# Minibinder variants against UPF0235 protein Adeh_1087

A threonine in a loop just before the last helix stood out at this site on UPF0235 protein Adeh_1087, from Anaeromyxobacter dehalogenans. It was a polar landmark on a surface made mostly of alanine, glycine and other nonpolar residues.

Target sequence: MAWARDEGGAAVLEILVQPRASRTRAVGEHDGRLKIQLAAPPVDGAANAALVEFLAVALGVRRADVALLRGEAGRRKTVRVAGITAAAAVAALAP

Starting minibinder, 63 residues: SEEELRRFGKRAFRRAIRIARKDPELRKLWREALRAKSREDAYFYAGKVLRKYIEKKGELKEQ

Computed backbone of the complex, before any changes:
């Protein structure tokens, strides 16, 4: 998948966030990024927290394993998830 | 169909995560799914977690 790659024992995910959704879910690829709808206001801190929580739950890892590398502001985000392969992330998150 | 297999695999994957969060033994098996080299292998390891869970529940009911 274009939006997930392996990097040193972690998966790095390229994500496009859509805030103000009715529910939180991964909805598929958009422009080489995994589009994730978030039931969160379009405020950077709230959206980032919701994204981290969603990924931790969806991938079965701890919140501490999920790090936002880029895109603290804005909808395009780069996230590193320790202890998981890109293939496993795809298994959990791809449509 | 392949789409049906993917939906089945994703459901198994989500259930395995919930179960493994609550049981340290099953969590050990879950870590193999996290290290899977393919999507299909990840679903396979998730299935192993579910099978072990069912076996453990069956043993408890017999006791």

All structures and outcomes here were computed, and none was measured in a laboratory.

In the starting model, the backbones of binder Leu34 and Ala36 hydrogen-bonded to that threonine, Thr85, while Leu34 lay against target Ile84. On the binder's first helix, Lys10 bonded to the backbone of target Ala94, Phe13 rested on target Ala92, and Ile17 covered target Leu59 and Gly60. On its third helix, Arg39 lay across target Val90 and Ala91, and Tyr43 touched Ala91 and bonded to its backbone. Every edit was made in the binder, on the best design to that point, called the current lead.

## Phe13Tyr

In silico, the Phe13Tyr variant's affinity was on par with the starting design. Either ring rested on target Ala92, and the added hydroxyl found no hydrogen-bond partner on the target. Phe13 stayed.

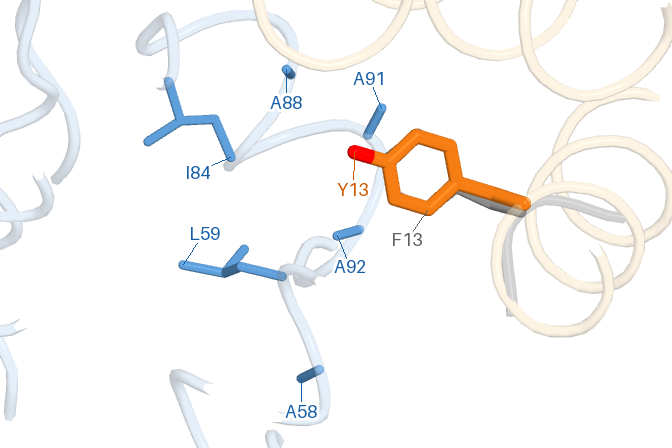
Phe13Tyr near target Leu59, Ala88 and Ala92, with the old side chain gray, the new one orange and target residues blue. Dashes in these pictures mark polar contacts in a single prediction; the text counts only contacts that most of the models share.

## Arg39Val

When Arg39Val went into the binder, predicted affinity held. Valine covered target Val90 and Ala91 as arginine had, and binder Phe13 gained contact with Ala91. This nonpolar patch apparently had no need of the positive charge, but the edit was not kept.

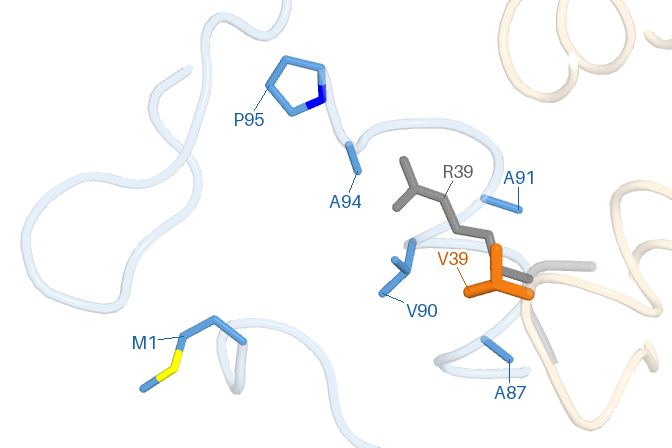
Arg39Val beside target Ala87, Val90 and Ala91.

## Trp30Leu

The computed effect of Trp30Leu was unfavorable for binding. The tryptophan, on the second helix, had only grazed target Leu59 and Gly60, yet with leucine the binder could not be placed reliably. Such light contacts did not explain the loss, though a large ring may have supported the binder's own fold. Trp30 stayed.

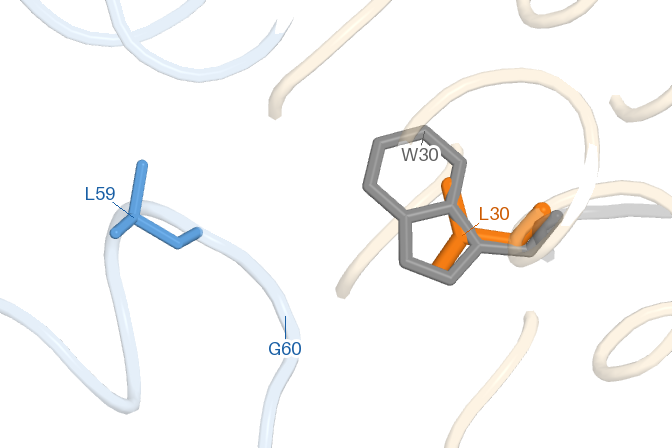
Trp30Leu overlaid on the earlier pose, near target Leu59 and Gly60.

## Ile17Ser and Arg39Phe

The verdict on Ile17Ser with Arg39Phe was reduced predicted binding. The complex became uncertain, and the pair was dropped. Serine offered a small polar group where isoleucine had covered target Leu59 and Gly60, while phenylalanine brought a rigid ring to the position facing target Val90 and Ala91. Either could have been responsible.

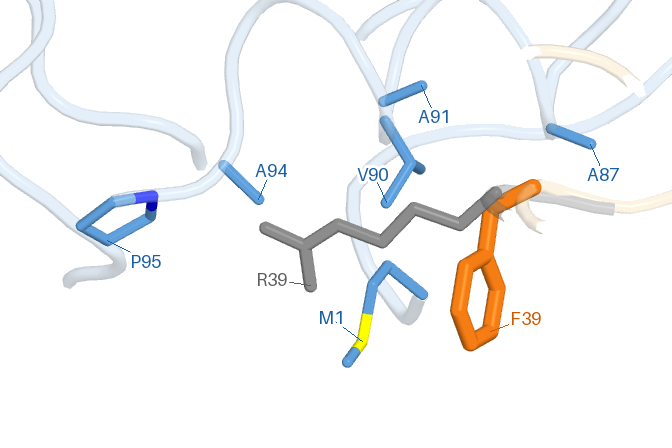
Arg39Phe beside target Ala87, Val90 and Ala91.

## Phe13Arg and Arg39His

Phe13Arg with Arg39His amounted to a downgrade in modelled binding. No dependable arrangement emerged. Arginine put a charge where a ring had rested on target Ala92, and histidine may have suited target Val90 and Ala91 less than arginine's flexible stem did. The effects could not be separated, and the starting design remained the current lead.

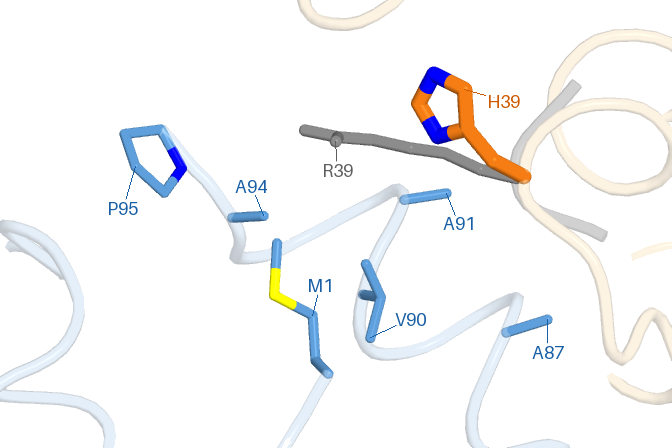
Arg39His overlaid on the earlier pose, near target Val90 and Ala91.

## Ile17Val

In silico, the Ile17Val variant's affinity improved over the current lead. One carbon shorter, valine kept the first helix's contact with target Gly60 and gave up the one with target Leu59. Glycine leaves its backbone exposed, so a compact nonpolar partner may have settled there more easily. This variant became the current lead.

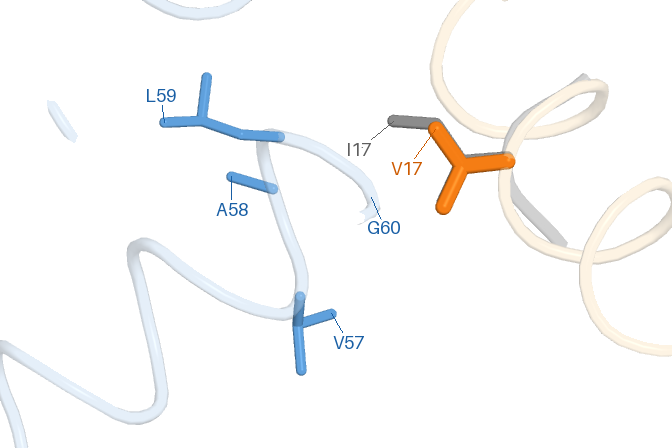
Ile17Val beside target Leu59 and Gly60.

## Trp30Phe and Arg39Val

When Trp30Phe and Arg39Val went in together, predicted affinity rose sharply. Phe30 only brushed target Leu59, where tryptophan had also brushed Gly60. Val39 reached target Ala87 as well as Val90 and Ala91, extending the nonpolar contact along that helix.

Arg39Val had been neutral in the starting design, which suggested a role for the smaller ring or for the combination with Val17, but Trp30Phe was never tried alone. Both edits were carried forward.

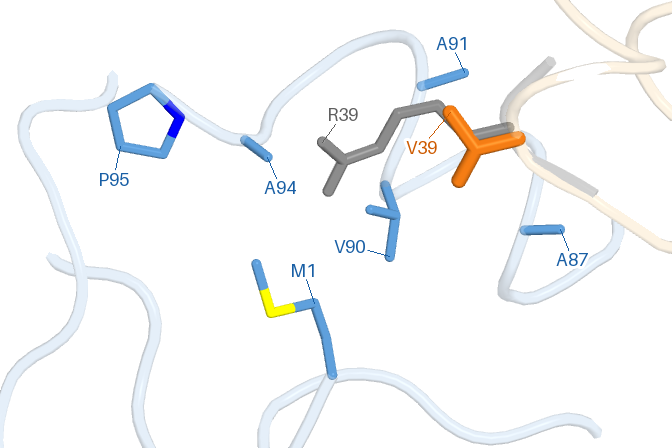
Arg39Val with target Ala87, Val90 and Ala91.

## Ala42Tyr and Tyr43Met

The computed effect of Ala42Tyr with Tyr43Met was strongly unfavorable for binding. The binder had no clear placement after these third-helix edits. Ala42 had lightly touched target Ala88 and Ala91, perhaps leaving no room for a ring, and methionine lacked the hydroxyl to repeat Tyr43's bond to the Ala91 backbone. Neither edit was isolated or kept.

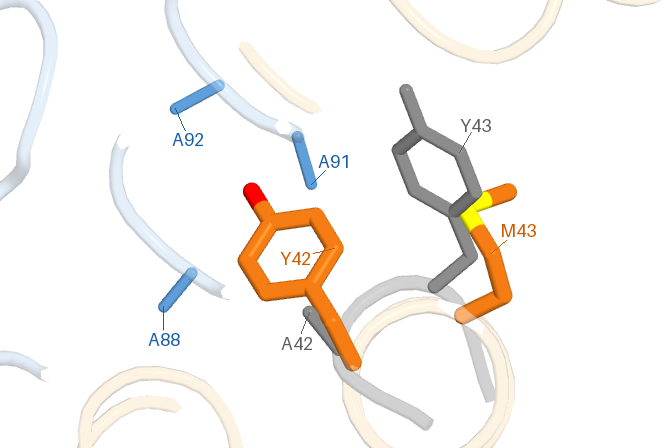
Ala42Tyr and Tyr43Met facing target Ala88, Ala91 and Ala92.

## Phe13Tyr, revisited

The verdict on Phe13Tyr this time was reduced predicted binding. The ring still rested on target Ala92, but binder Val39 lost contact with target Ala87. Since the same edit had been neutral earlier, its cost seemed to depend on the surrounding residues, perhaps through a small shift in how the binder sat. Phe13 stayed.

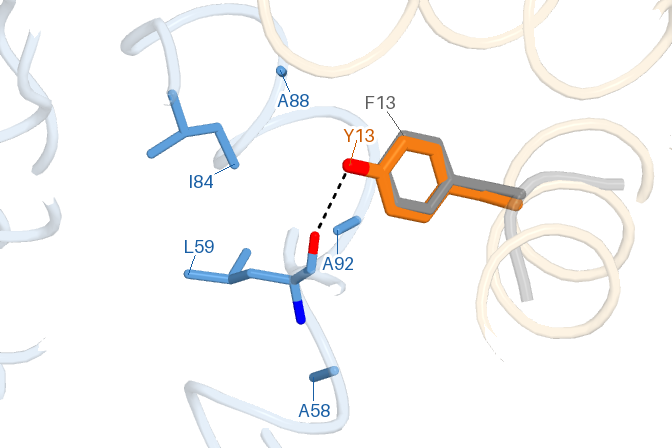
Phe13Tyr near target Leu59, Ile84, Ala88 and Ala92.

## Leu34Tyr and Arg35Gln

Leu34Tyr with Arg35Gln amounted to a large downgrade in modelled binding. At the end of the second helix, Tyr34 kept leucine's contacts with target Ile84 and Thr85 and added hydrogen bonds to the backbone of target Leu59 and Gly60. Gln35 grazed Thr85, whereas arginine had also grazed target Gly83. The contacts did not account for the decline, and the pair was dropped.

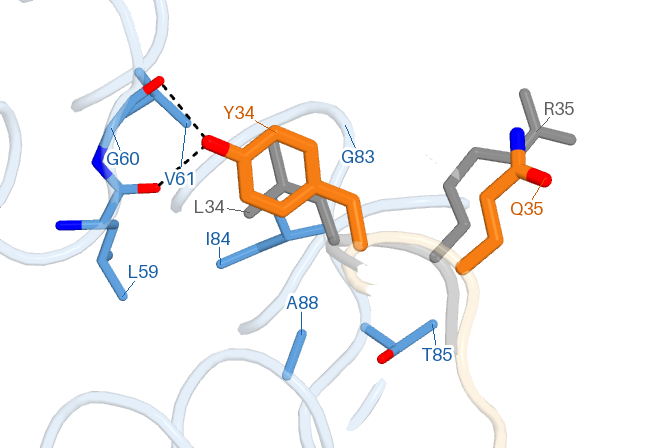
Leu34Tyr and Arg35Gln among target Leu59, Gly60, Gly83, Ile84 and Thr85.

## Val17Phe and Phe30Asp

In silico, affinity with Val17Phe and Phe30Asp declined steeply relative to the current lead. No trustworthy complex was obtained. Phenylalanine may have been too bulky against target Gly60, while aspartate replaced an aromatic ring with a charge near nonpolar target Leu59. Both readings fitted the earlier variants at these positions, and neither edit was kept.

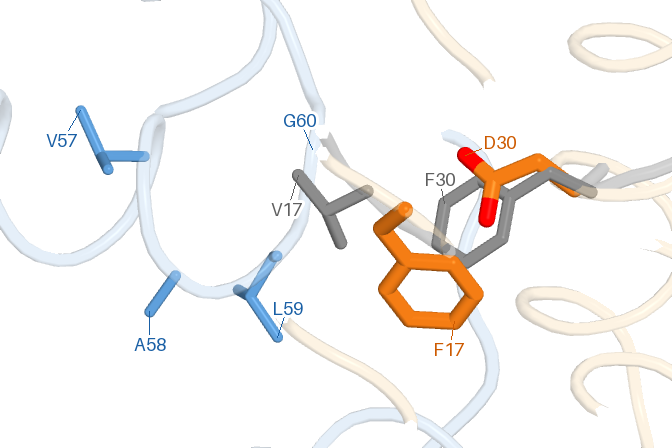
Val17Phe and Phe30Asp overlaid on the earlier pose, near target Leu59 and Gly60.

## Lys10Asn and Ala33Pro

When Lys10Asn and Ala33Pro went into the binder, predicted affinity fell sharply. The binding geometry became uncertain. Asparagine may have been too short to reach the backbone of target Ala94 as lysine had. Proline, which has no backbone amide hydrogen, could have distorted the second helix where Ala33 had skimmed target Ala88. Both were discarded.

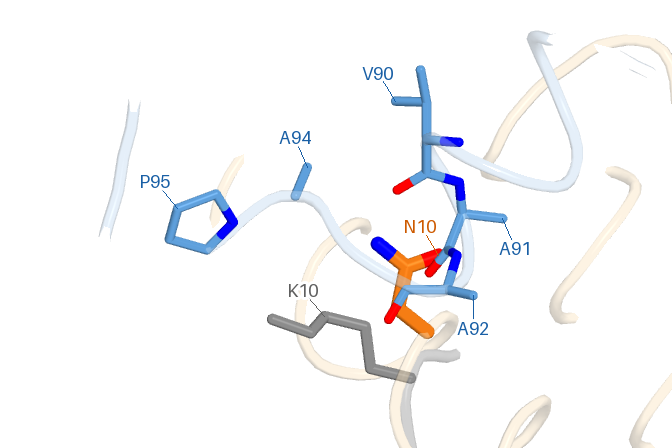
Lys10Asn overlaid on the earlier pose, near target Ala92, Ala94 and Pro95.

## Leu34Tyr

The computed effect of Leu34Tyr alone was strongly unfavorable for binding, so this edit was harmful even without Arg35Gln. Tyrosine again held target Ile84 and Thr85 and bonded to the backbone of target Leu59 and Gly60. However, binder Val17 lost contact with Gly60, and binder Tyr43 lost its bond to target Ala91. The longer side chain may have made its new bonds by pushing the rest of the interface out of position. Leu34 stayed.

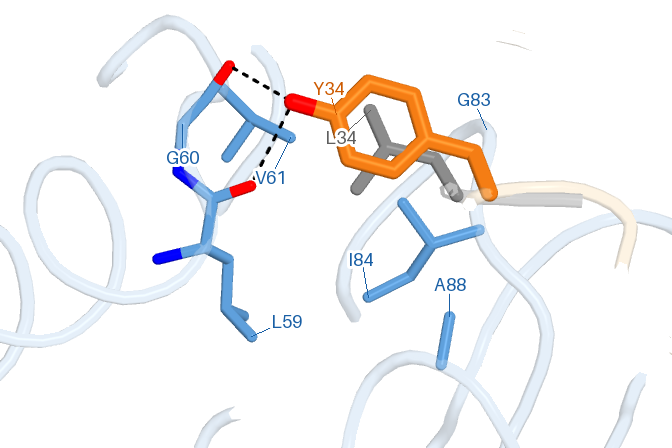
Leu34Tyr among target Leu59, Gly60, Val61 and Ile84.

## Lys10Leu and Leu34Val

The verdict on Lys10Leu with Leu34Val was greatly reduced predicted binding. The binder found no convincing position. Leucine's side chain could not donate lysine's hydrogen bond to target Ala94, and valine, shorter and less suited to a helix, may have covered target Ile84 poorly. The pair was dropped with the cause unresolved.

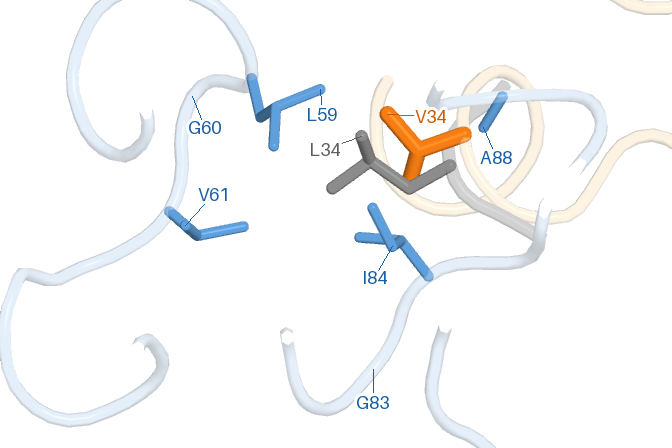
Leu34Val overlaid on the earlier pose, near target Val61, Ile84 and Ala88.

## Ala33Met and Ala36Leu

Ala33Met with Ala36Leu amounted to a severe downgrade in modelled binding. Both alanines had sat near the target, Ala33 by Ala88 and Ala36 in the binder loop bonded to Thr85. Larger side chains may have prevented that close approach, although the complex was too uncertain to show it. Both alanines stayed.

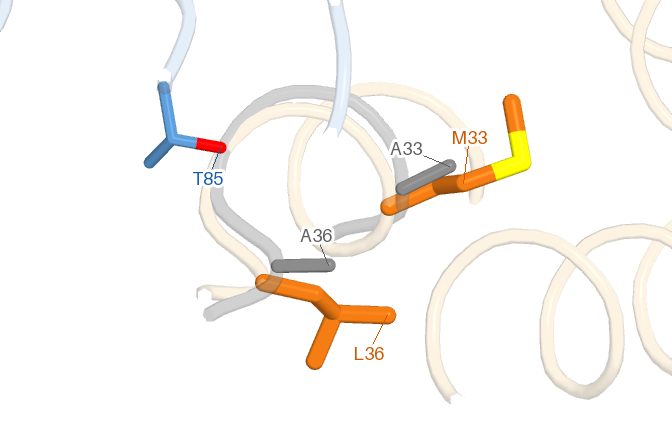
Ala33Met and Ala36Leu near target Thr85.

## Glu32Lys and Asp41Glu

In silico, affinity with Glu32Lys and Asp41Glu improved over the current lead. Neither position, on the second and third helices respectively, touched the target consistently before or after, and binder Val39 lost its contact with target Ala87. The contacts therefore did not explain the gain. A changed charge balance or glutamate's greater preference for helices may have steadied the binder. Both edits were carried forward.

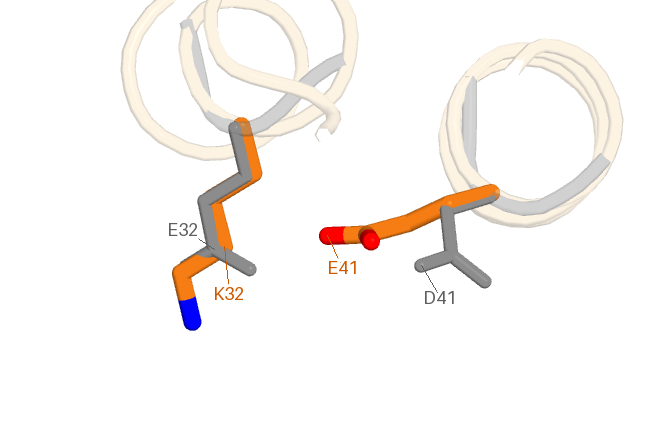
Glu32Lys and Asp41Glu, with no target residue close enough to be drawn.

## Lys61Pro

When Lys61Pro went into the binder, predicted affinity held. Neither residue made lasting contact with the target, and so near the end of the third helix, proline probably had little structure to disrupt. The current lead was unchanged.

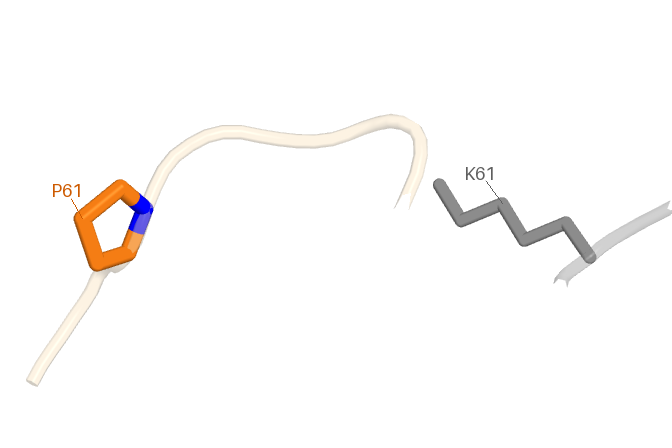
Lys61Pro, with the earlier binder overlaid on the new pose and no target residue near enough to be drawn.

## Ala36Gly

The computed effect of Ala36Gly was strongly unfavorable for binding. Alanine's backbone had bonded to target Thr85, and with glycine the binder could no longer be placed with confidence. Glycine can form the same bond, so the missing methyl group may have mattered by restraining the loop or filling a small space. Ala36 stayed.

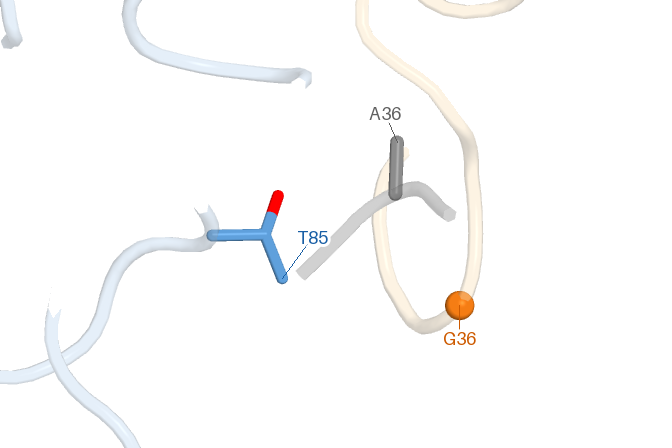
Ala36Gly overlaid on the earlier pose, near target Thr85.

## The design and its interface

The best design overall carried Ile17Val, Trp30Phe, Glu32Lys, Arg39Val and Asp41Glu. Its predicted binding was far better than that of the start, and its interface was modelled with confidence.

Final sequence: SEEELRRFGKRAFRRAVRIARKDPELRKLFRKALRAKSVEEAYFYAGKVLRKYIEKKGELKEQ

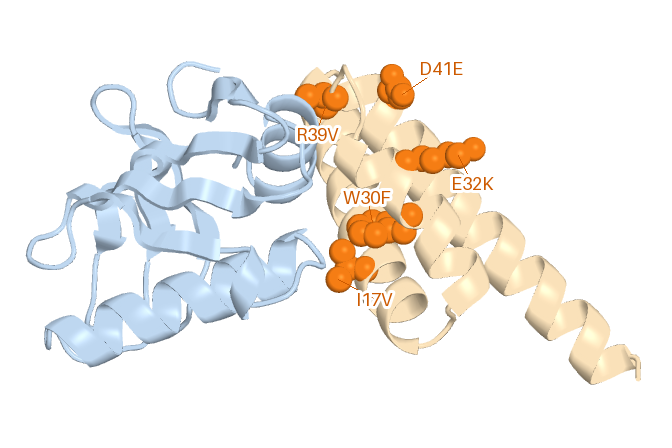
The whole final complex, with the target pale blue, the binder pale orange and the side chains that differ from the start as orange spheres.

The predictions favored a binder that held target Thr85 through the backbones of positions 34 and 36, with leucine at 34 against target Ile84 and alanine at 36. Around that anchor they favored nonpolar side chains of fitting size: Val17 on target Gly60, Phe13 on target Ala92, and Val39 on target Val90 and Ala91, accompanied by Phe30 at the edge. Long hydrogen-bond donors reached the target's backbone, with binder Arg6 bonding to Pro95, Lys10 to Ala94 and Tyr43 to Ala91.

Single edits argued against tyrosine at binder position 34, glycine at 36, leucine at 30 and, in the improved interface, tyrosine at 13. Paired edits warned, less specifically, against bulk at 17, 33, 36 and 42, proline at 33, charged or small polar residues at 13, 17 and 30, and replacing the donors at 10 and 43. Extra hydrogen bonds did not by themselves improve predicted binding, which seemed to depend more on a close fit across the whole site.